# Side-chain preferences of an antibody Fv against a helix-turn-helix protein

The site on this Cro/C1-type HTH DNA-binding domain-containing protein from Filimonas lacunae poses a mixed chemical problem. Leucine, tryptophan and phenylalanine lie among lysines, arginines and acidic residues, so a binder must cover nonpolar surface while accommodating nearby charges.

Target sequence: MPRNSTYVKEGILTGKIKTWEQIFDLYSISWIALDSGFRNATLRKKSRDTADFNAKETLKLAALFGLTYGQLHKFNLKCTGNKEYFK

Starting Fv: VH: QVQLQQPGAELVKPGASVRLSCKASGYTDDEDIVYWVRQRPGQGLQSIGGILIEDGLTNFNERFKTKATLTVDKSSSIAYLQLNSLTSEDSAVYYCTRTNPDDYDGAFEYWGQGTLVTVSA VL: DIQMTQTTSSLSASLGDRVTISCRASQDVYNFVNWYQQKPDGTVKLLIYYTSNLQSGVSSRFSGSGSGTDYSLTIKNLEQEDIATYFCQQYLLRPATFGGGTKLEIK

This is the structural model for those sequences.
């Protein structure tokens, strides 16, 4: 099972990763759960509705991926598909 | 809501291996992680590592990577810590812990009573 | 691994006192810090999670604070039952790590 946090970081920063499913292809949900303390079910649920990640959760996952809070938060907002957030 | 049961003590010889058990009762969830903590006499708590019950994945504190092995038997709800090549420096109390399954925060809310391992010739 | 340091290994205080136990992280842990109490019989209990949240069933005489690398636990109106060793723990990244502990004795 893959555990490539560096590839996740780079894919998010370059725009090659656009979805949490693409994150899970590089860093399996079970490894993320073990490395962060998240529940698999919580990760599955919130990855499909990324606006539900709160600030505390975003900080933890950002630290795990080597991103800033703002970088991961912005990615999660883009996953909702609502361009109005960026006008 | 979760209770963790550990044997009280183990007496072992230097050079041997020992396998410590931690049996969960009450609410359990295969998405839980079982954590292990060591405490040497007169010293503080040291994280050993954790095992994800669902698929047996493990991570370890750096100092325990070669000393310890974690396994779990999902059917019996028993987690195991195996310690290898025992020396007197491995004499300690070993705790198992879990987080609250309804809480994503990851705090160690549930603790076993600990197993005292004594390594003696 | 992220190290947690409690430089005070033991502390002596009187009943009714207020004490503060300090903990320093080797890097910013973004308030992912817990505090635990270990009684003399070896039993361990979660007191505070995420820096300042009081665990259910824990006396409001306990409080936590801090940010960045510096965190503290405060116990007011010390009682005999507070004789214990207190540990901080970071849980930003796993495996989590504990401070060395601060043993509280009541004179």
């Amino acid at each position: 099972m893959p555990r490539n946090s560096t590839y996740v970081k780079e894919g998010i920063l370059t725009g090659k990763i656009k979805t949490w499913e693409q994150i899970f292809d590089l860093y399996s949900i079970s490894w993320i759960a073990l490395d962060s303390g998240f529940r698999n079910a919580t990760l599955r649920k919130k990855s499909r509705d990324t606006a539900d990640f709160n600030a505390k959760e975003t900080l933890k996952l950002a630290a795990l991926f080597g991103l800033t809070y703002g970088q991961l938060h912005k990615f999660n907002l883009k996953c909702t598909g609502n361009k109005e957030y960026f006008k | 809501q979760v209770q963790l049961q550990q044997p009280g003590a183990e007496l072992v010889k230097p050079g041997a291996s020992v396998r410590l058990s931690c049996k969960a009762s009450g609410y359990t969830d295969d998405e839980d992680i079982v954590y292990w903590v060591r405490q040497r006499p007169g010293q503080g708590l040291q994280s050993i590592g954790g095992i994800l019950i669902e698929d047996g994945l493990t991570n370890f504190n750096e100092r325990f990577k070669t000393k310890a092995t974690l396994t779990v038997d999902k059917s019996s709800s028993i987690a195991y810590l195996q310690l290898n090549s025992l020396t007197s420096e491995d004499s300690a109390v070993y705790y198992c812990t879990r987080t609250n399954p309804d809480d994503y925060d990851g705090a160690f809310e549930y603790w076993g009573q600990g197993t005292l391992v004594t390594v003696s010739a | 691994d992220i190290q947690m340091t409690q430089t005070t290994s033991s502390l002596s205080a009187s009943l009714g006192d207020r004490v503060t136990i300090s903990c320093r992280a080797s890097q910013d842990v973004y308030n992912f810090v817990n505090w635990y109490q270990q009684k003399p019989d070896g039993t361990v209990k979660l007191l505070i999670y995420y820096t300042s949240n009081l665990q259910s069933g824990v006396s409001s005489r306990f409080s936590g604070s801090g940010s960045g690398t510096d965190y503290s636990l405060t116990i007011k109106n010390l009682e005999q039952e507070d004789i214990a060793t207190y540990f901080c723990q970071q849980y930003l990244l796993r495996p989590a790590t504990f401070g060395g502990g601060t043993k509280l004795e009541i004179k």

Numbering is sequential along each chain. All structures and effects on binding come from computational prediction, not laboratory measurement. Each variant is built on and compared with the incumbent, the best design so far.

## 1. Light-chain Leu92Glu

Light-chain Leu92, in CDR-L3, packs against target Ala63. The predicted consequence of Leu92Glu for complex formation is a large loss. The Fv adopts a different pose, with Glu92 hydrogen-bonding to target Asn54 and the backbone of Ala55 and Lys56. A carboxylate probably suits the original nonpolar contact poorly.

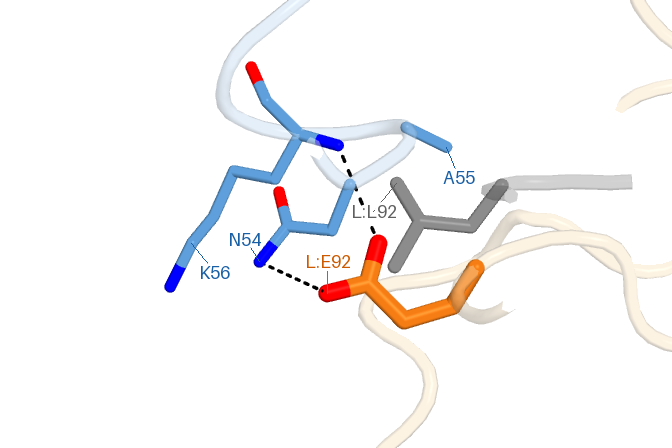
Light-chain Leu92Glu in superposed designs, with the old side chain gray, the new one orange and target Asn54, Ala55 and Lys56 blue. Dashes in these pictures mark polar contacts in a single prediction; a bond that most other predictions lack is treated as absent in the text.

## 2. Heavy-chain Tyr35Arg + Gly50Pro

Heavy-chain Tyr35 grazes target Gly37, and Gly50 grazes Leu34. Mutating both is predicted to disfavor binding. Pro50 packs against Leu34 and Arg35 remains marginal, but heavy-chain Asn59 trades its contacts with target Leu34 and Asp35 for Trp31. Either mutation may be disturbing this neighbor.

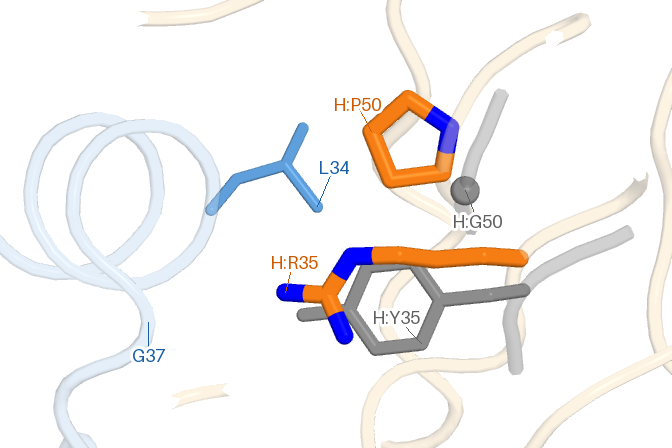
Heavy-chain Tyr35Arg + Gly50Pro with target Leu34 and Gly37.

## 3. Heavy-chain Leu57Phe

Heavy-chain Leu57, in CDR-H2, lies against target Met1, Ser30, Trp31 and Leu34. With phenylalanine here, engagement with the target likely fades. The ring keeps the other contacts but loses Leu34, suggesting that shape matters as well as hydrophobicity.

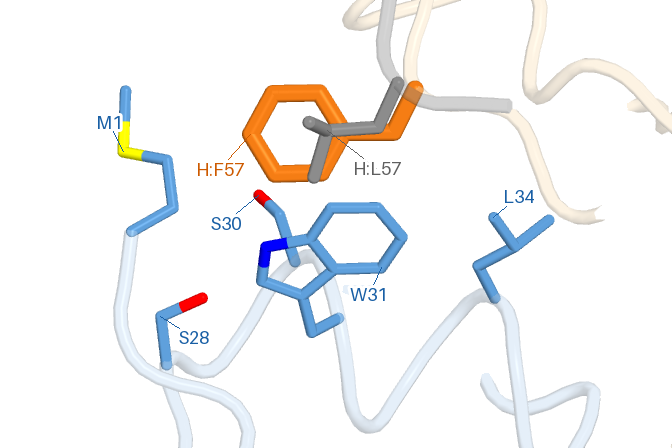
Heavy-chain Leu57Phe with target Met1, Ser30, Trp31 and Leu34.

## 4. Heavy-chain Glu31Leu + Asn100Glu

Heavy-chain Glu31 hydrogen-bonds to the backbone of target Asn40 and Ala41 and pairs with Arg44, while Asn100 makes a backbone hydrogen bond with Arg39. For this variant, binding probably deteriorates. Neither new residue holds a stable contact. Leucine cannot replace the carboxylate's polar bonds, although the two mutations' effects are not separable.

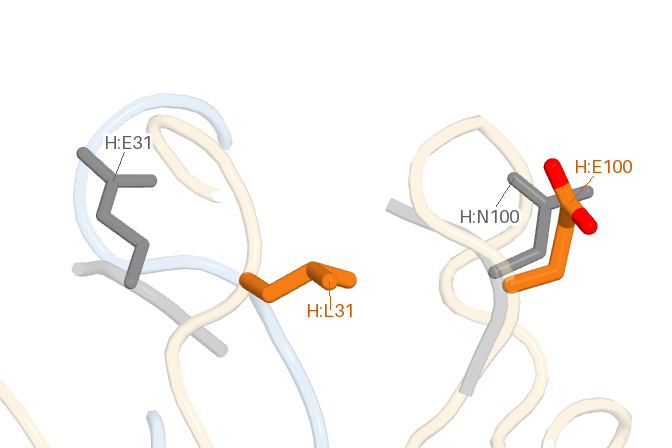
Heavy-chain Glu31Leu + Asn100Glu in superposed designs, with no target residue near enough to draw.

## 5. Light-chain Phe32Lys

Light-chain Phe32, in CDR-L1, packs against target Lys56 and Lys60. The computed effect of Phe32Lys on complex formation is a large loss. No reliable pose emerges. An aromatic ring can rest on the methylene groups of these lysines, whereas another lysine presumably repels them.

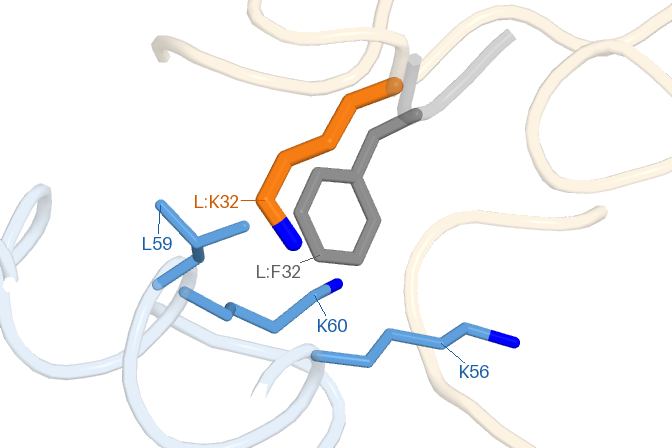
Light-chain Phe32Lys overlaid on the incumbent's pose, with target Lys56, Leu59 and Lys60.

## 6. Heavy-chain Leu57Ala + light-chain Leu93Ile

Heavy-chain Leu57 covers the patch around target Trp31, and light-chain Leu93 touches Ala63 and Leu64. The paired mutations strongly disfavor predicted binding. The complex has no dependable pose. Alanine removes much nonpolar surface and isoleucine moves a branch toward the backbone, so either could spoil the packing.

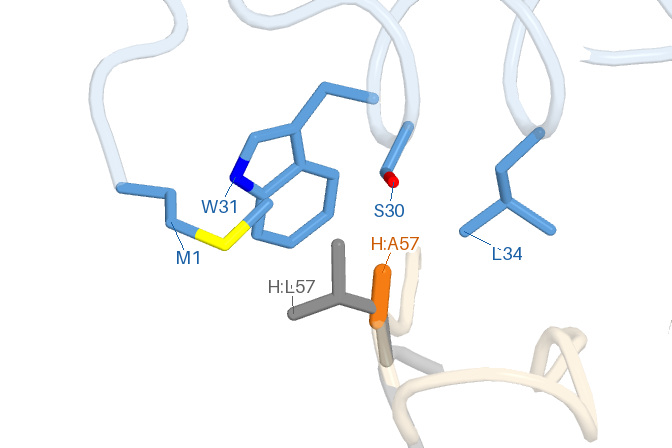
Heavy-chain Leu57Ala with target Met1, Ser30, Trp31 and Leu34.

## 7. Heavy-chain Leu57Thr + Pro101Lys

This variant changes heavy-chain Leu57, on the same patch, and Pro101, which brushes target Arg39 from CDR-H3. Its engagement with the target likely weakens. Thr57 retains Met1 and Trp31 but loses Ser30 and Leu34, while Lys101 makes a backbone hydrogen bond with Arg39. Reduced packing is a plausible cause, though a positive charge near arginine may contribute.

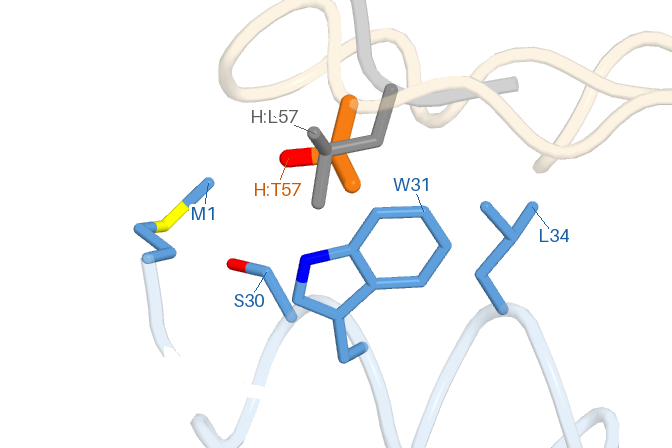
Heavy-chain Leu57Thr with target Met1, Ser30, Trp31 and Leu34.

## 8. Heavy-chain Pro101Glu

Heavy-chain Pro101, at the edge of target Arg39, now changes alone. Binding probably persists about unchanged, and the incumbent stays. Glu101 forms no salt bridge and remains peripheral. Heavy-chain Asp103 gains contacts with target Phe38 and Arg39, without evident benefit.

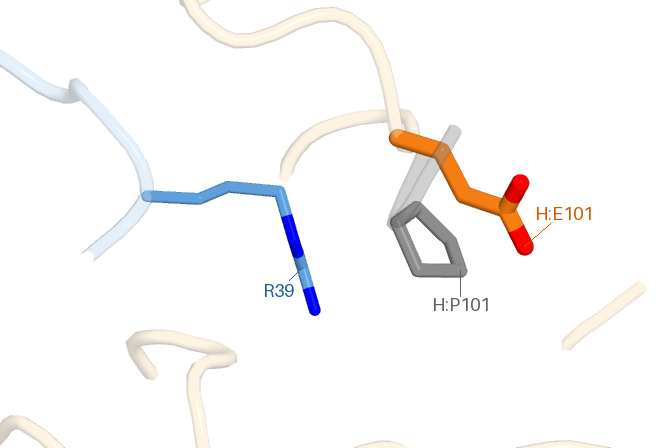
Heavy-chain Pro101Glu with target Arg39.

## 9. Heavy-chain Pro101Glu + light-chain Tyr91Asn

The mutation beside target Arg39 is joined by one at light-chain Tyr91, whose backbone hydrogen-bonds to Lys60. The prediction for complex formation is essentially no difference, and neither mutation is kept. Asn91 preserves the bond, which probably explains why the ring is dispensable here.

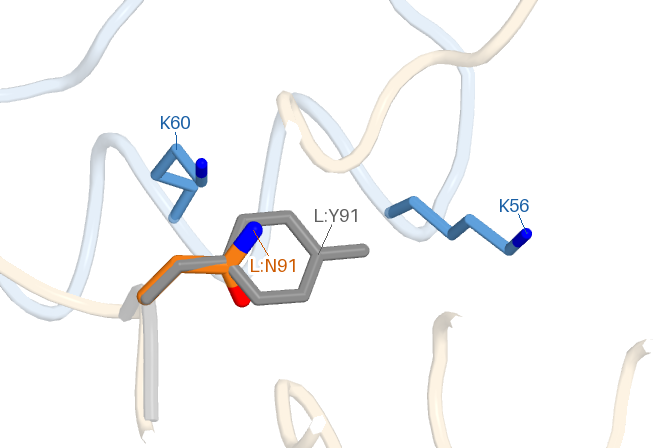
Light-chain Tyr91Asn with target Lys56 and Lys60.

## 10. Heavy-chain Thr58Ser + light-chain Ala96Tyr

Heavy-chain Thr58 lightly touches target Trp31 and Leu34, and light-chain Ala96 has no stable contact. Together the mutations are predicted to favor binding, and the variant becomes the incumbent.

Ser58 remains marginal, while Tyr96 just reaches target Asp35, Ser36, Gly37 and Lys60. Light-chain Arg94 exchanges its backbone bond with Asp35 for a salt bridge. Heavy-chain Glu54 loses its bond to Asn40, and light-chain Leu93 leaves Leu64. Tyrosine may fill unused space, but neither mutation can be credited alone.

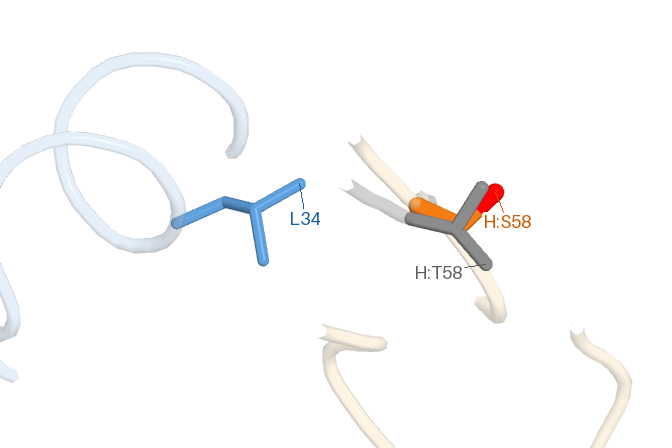
Heavy-chain Thr58Ser with target Leu34.

## 11. Heavy-chain Asp105Ser + light-chain Phe32Gln

In this incumbent, heavy-chain Asp105 only skims target Lys60, while light-chain Phe32 rests on Lys56 and Lys60. The variant's engagement with the target likely fades sharply. Ser105 makes no lasting contact, and Gln32 replaces the ring's packing with a hydrogen bond to the Lys56 backbone. As with Phe32Lys, losing the ring may be costly, though Ser105 could share responsibility.

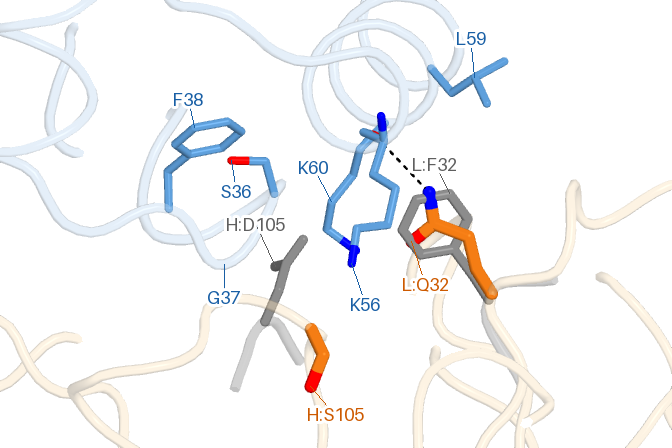
Light-chain Phe32Gln + heavy-chain Asp105Ser with target Phe38, Lys56, Leu59 and Lys60.

## 12. Heavy-chain Glu31Ala + Tyr35Phe

Heavy-chain Glu31 bonds to the backbone of target Asn40 and Ala41, and Tyr35 grazes Gly37. With both replaced, binding probably deteriorates. Ala31 merely packs against Arg39, Phe35 loses contact, and light-chain Arg94 loses its salt bridge, although hydrogen bonds appear elsewhere. The result again suggests a role for the Glu31 carboxylate without isolating it.

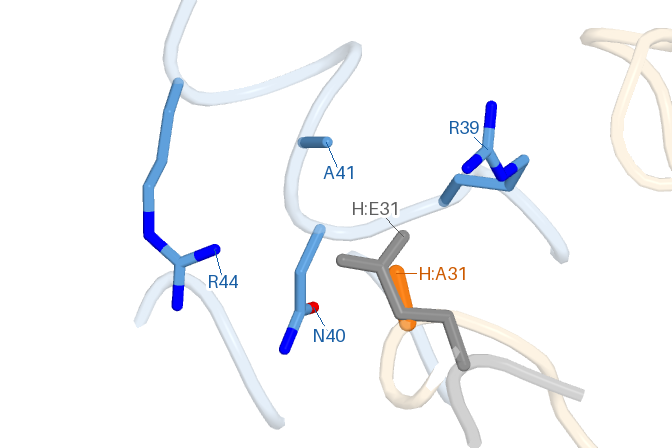
Heavy-chain Glu31Ala with target Arg39, Asn40, Ala41 and Arg44.

## 13. Heavy-chain Leu52Asp + light-chain Leu93Glu

Heavy-chain Leu52 packs against target Ser30, and light-chain Leu93 now against Met1 and Ala63. The modelled consequence for complex formation is a large loss. No credible pose is found. Both mutations put charge at uncharged packing sites, where shedding water would probably go uncompensated.

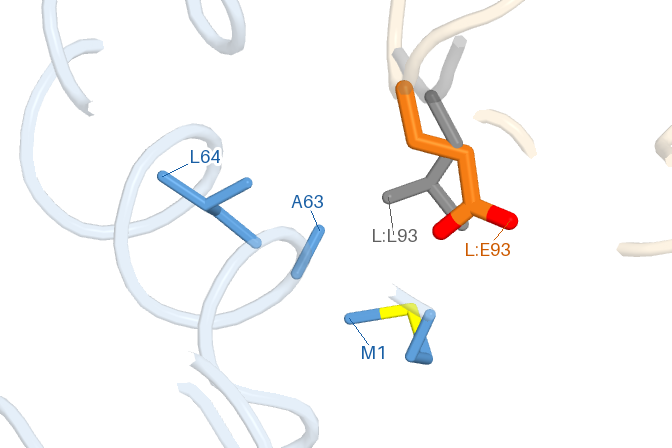
Light-chain Leu93Glu overlaid on the incumbent's pose, with target Met1, Ala63 and Leu64.

## 14. Light-chain Arg94Leu

Light-chain Arg94 packs against target Asp35 and forms a salt bridge with it. Leucine at this CDR-L3 position is expected to favor binding, and it is carried forward.

Leu94 still packs against Asp35. Light-chain Tyr96 gains a hydrogen bond to target Lys60, while heavy-chain Leu52 and Leu57 gain contacts with Leu34 and Met1, respectively. Arg94 lies near Lys60 in the starting design, so relief of repulsion may outweigh the lost ion pair.

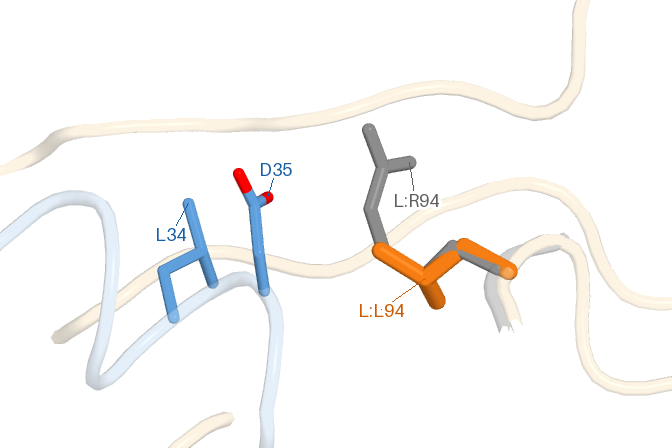
Light-chain Arg94Leu with target Leu34 and Asp35.

## 15. Light-chain Leu92Ile

Light-chain Leu92 still sits against target Ala63. With isoleucine, engagement with the target likely remains steady, and leucine is retained. Ile92 touches both Ala63 and Lys60. Together with Leu92Glu, this suggests that nonpolar character matters more here than exact branching.

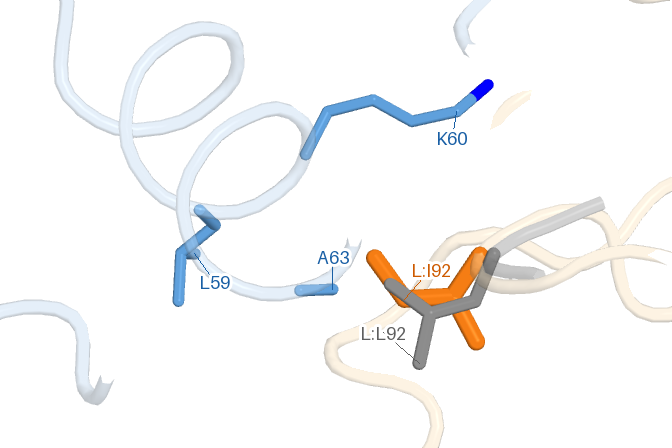
Light-chain Leu92Ile with target Leu59, Lys60 and Ala63.

## 16. Heavy-chain Asp105Leu

In the present incumbent, heavy-chain Asp105 forms a salt bridge with target Lys56 and a backbone hydrogen bond with Lys60. For the Asp105Leu variant, binding probably improves, making it the new incumbent.

Leu105 keeps the backbone bond and packs against Phe38, Lys56, Glu57 and Lys60. The aromatic ring and the aliphatic stems of these charged residues apparently form a pocket worth more than the salt bridge. The small, polar serine tried earlier offers no such packing.

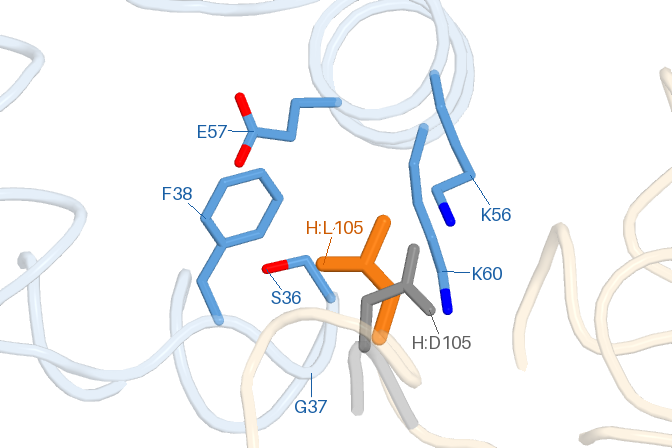
Heavy-chain Asp105Leu with target Phe38, Lys56, Glu57 and Lys60.

## 17. Heavy-chain Asp103Leu

Heavy-chain Asp103, also in CDR-H3, makes a backbone hydrogen bond with target Lys56. The predicted result of Asp103Leu is a large loss in complex formation. Leu103 holds no stable contact, and heavy-chain Leu52 loses target Ser30 and Leu34. The contacts do not fully explain so large an effect, but aspartate may help shape the loop.

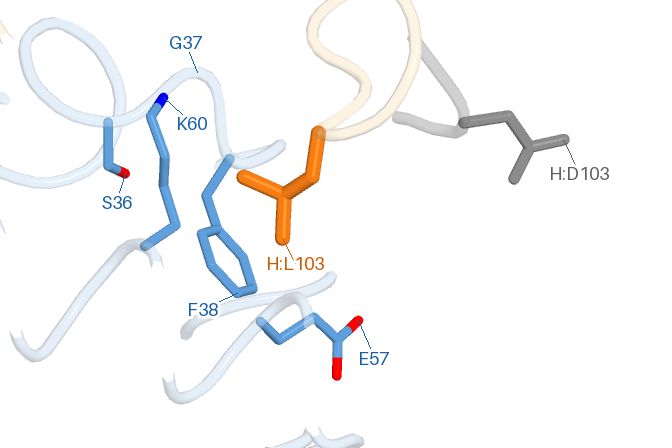
Heavy-chain Asp103Leu in superposed designs, with target Phe38, Glu57 and Lys60.

## 18. Heavy-chain Glu54Asp + Asn59Leu

Heavy-chain Glu54 brushes target Asn40, while Asn59 packs against Leu34 and hydrogen-bonds to Asp35. These CDR-H2 mutations strongly disfavor modelled binding. The pose shifts, neither new residue keeps a contact, and heavy-chain Leu52 leaves Leu34. Loss of the Asn59 amide is a plausible cause, but shortening Glu54 may also matter.

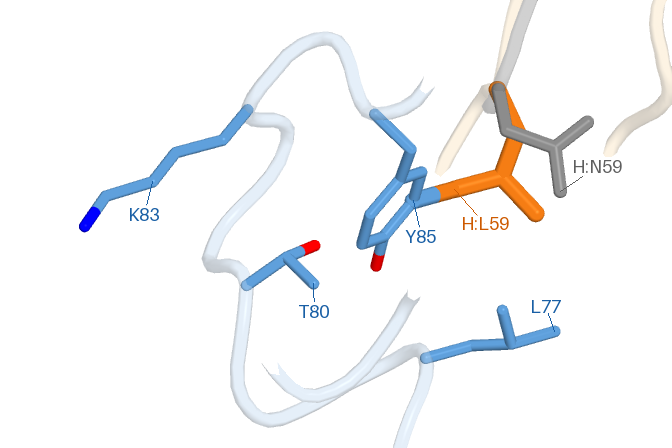
Heavy-chain Asn59Leu in superposed designs, with target Leu77, Thr80, Lys83 and Tyr85.

## The resulting design

Variant 16 is the best overall, carrying heavy-chain Thr58Ser + Asp105Leu and light-chain Arg94Leu + Ala96Tyr. It is predicted to bind far better than the starting design, with a confidently modelled interface.

Final Fv: VH: QVQLQQPGAELVKPGASVRLSCKASGYTDDEDIVYWVRQRPGQGLQSIGGILIEDGLSNFNERFKTKATLTVDKSSSIAYLQLNSLTSEDSAVYYCTRTNPDDYLGAFEYWGQGTLVTVSA VL: DIQMTQTTSSLSASLGDRVTISCRASQDVYNFVNWYQQKPDGTVKLLIYYTSNLQSGVSSRFSGSGSGTDYSLTIKNLEQEDIATYFCQQYLLLPYTFGGGTKLEIK

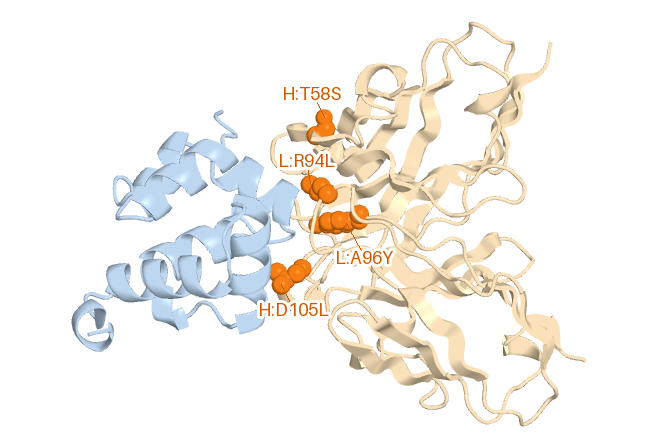
The final complex, with the target pale blue, the binder pale orange and side chains that differ from the start as orange spheres.

## What the target wants from a binder

The predictions favor nonpolar packing, even beside charged target residues. Leucine suits heavy-chain 105, against target Phe38, Lys56, Glu57 and Lys60, and light-chain 94, against Asp35. Light-chain 32 favors phenylalanine against the two lysines, and light-chain 92 takes leucine or isoleucine against Ala63. Heavy-chain 57 favors leucine near Trp31. Paired mutations also support keeping heavy-chain Leu52 and light-chain Leu93.

Selected polar residues complete the predicted interface. Heavy-chain Asp103 is favored near target Lys56. Less directly supported are heavy-chain Glu31 against the Asn40 and Ala41 backbone, heavy-chain Asn59 against Asp35, and light-chain Tyr96 against Lys60, which arrives together with heavy-chain Ser58. Heavy-chain 101 tolerates glutamate, and light-chain 91 tolerates asparagine alongside it.

The predictions argue against acids at the leucine packing sites, positive charge near target Lys56 and Lys60, and indiscriminate replacement of polar residues with leucine. The leucine substitutions they favor are those in which the new side chain has target surface to pack against.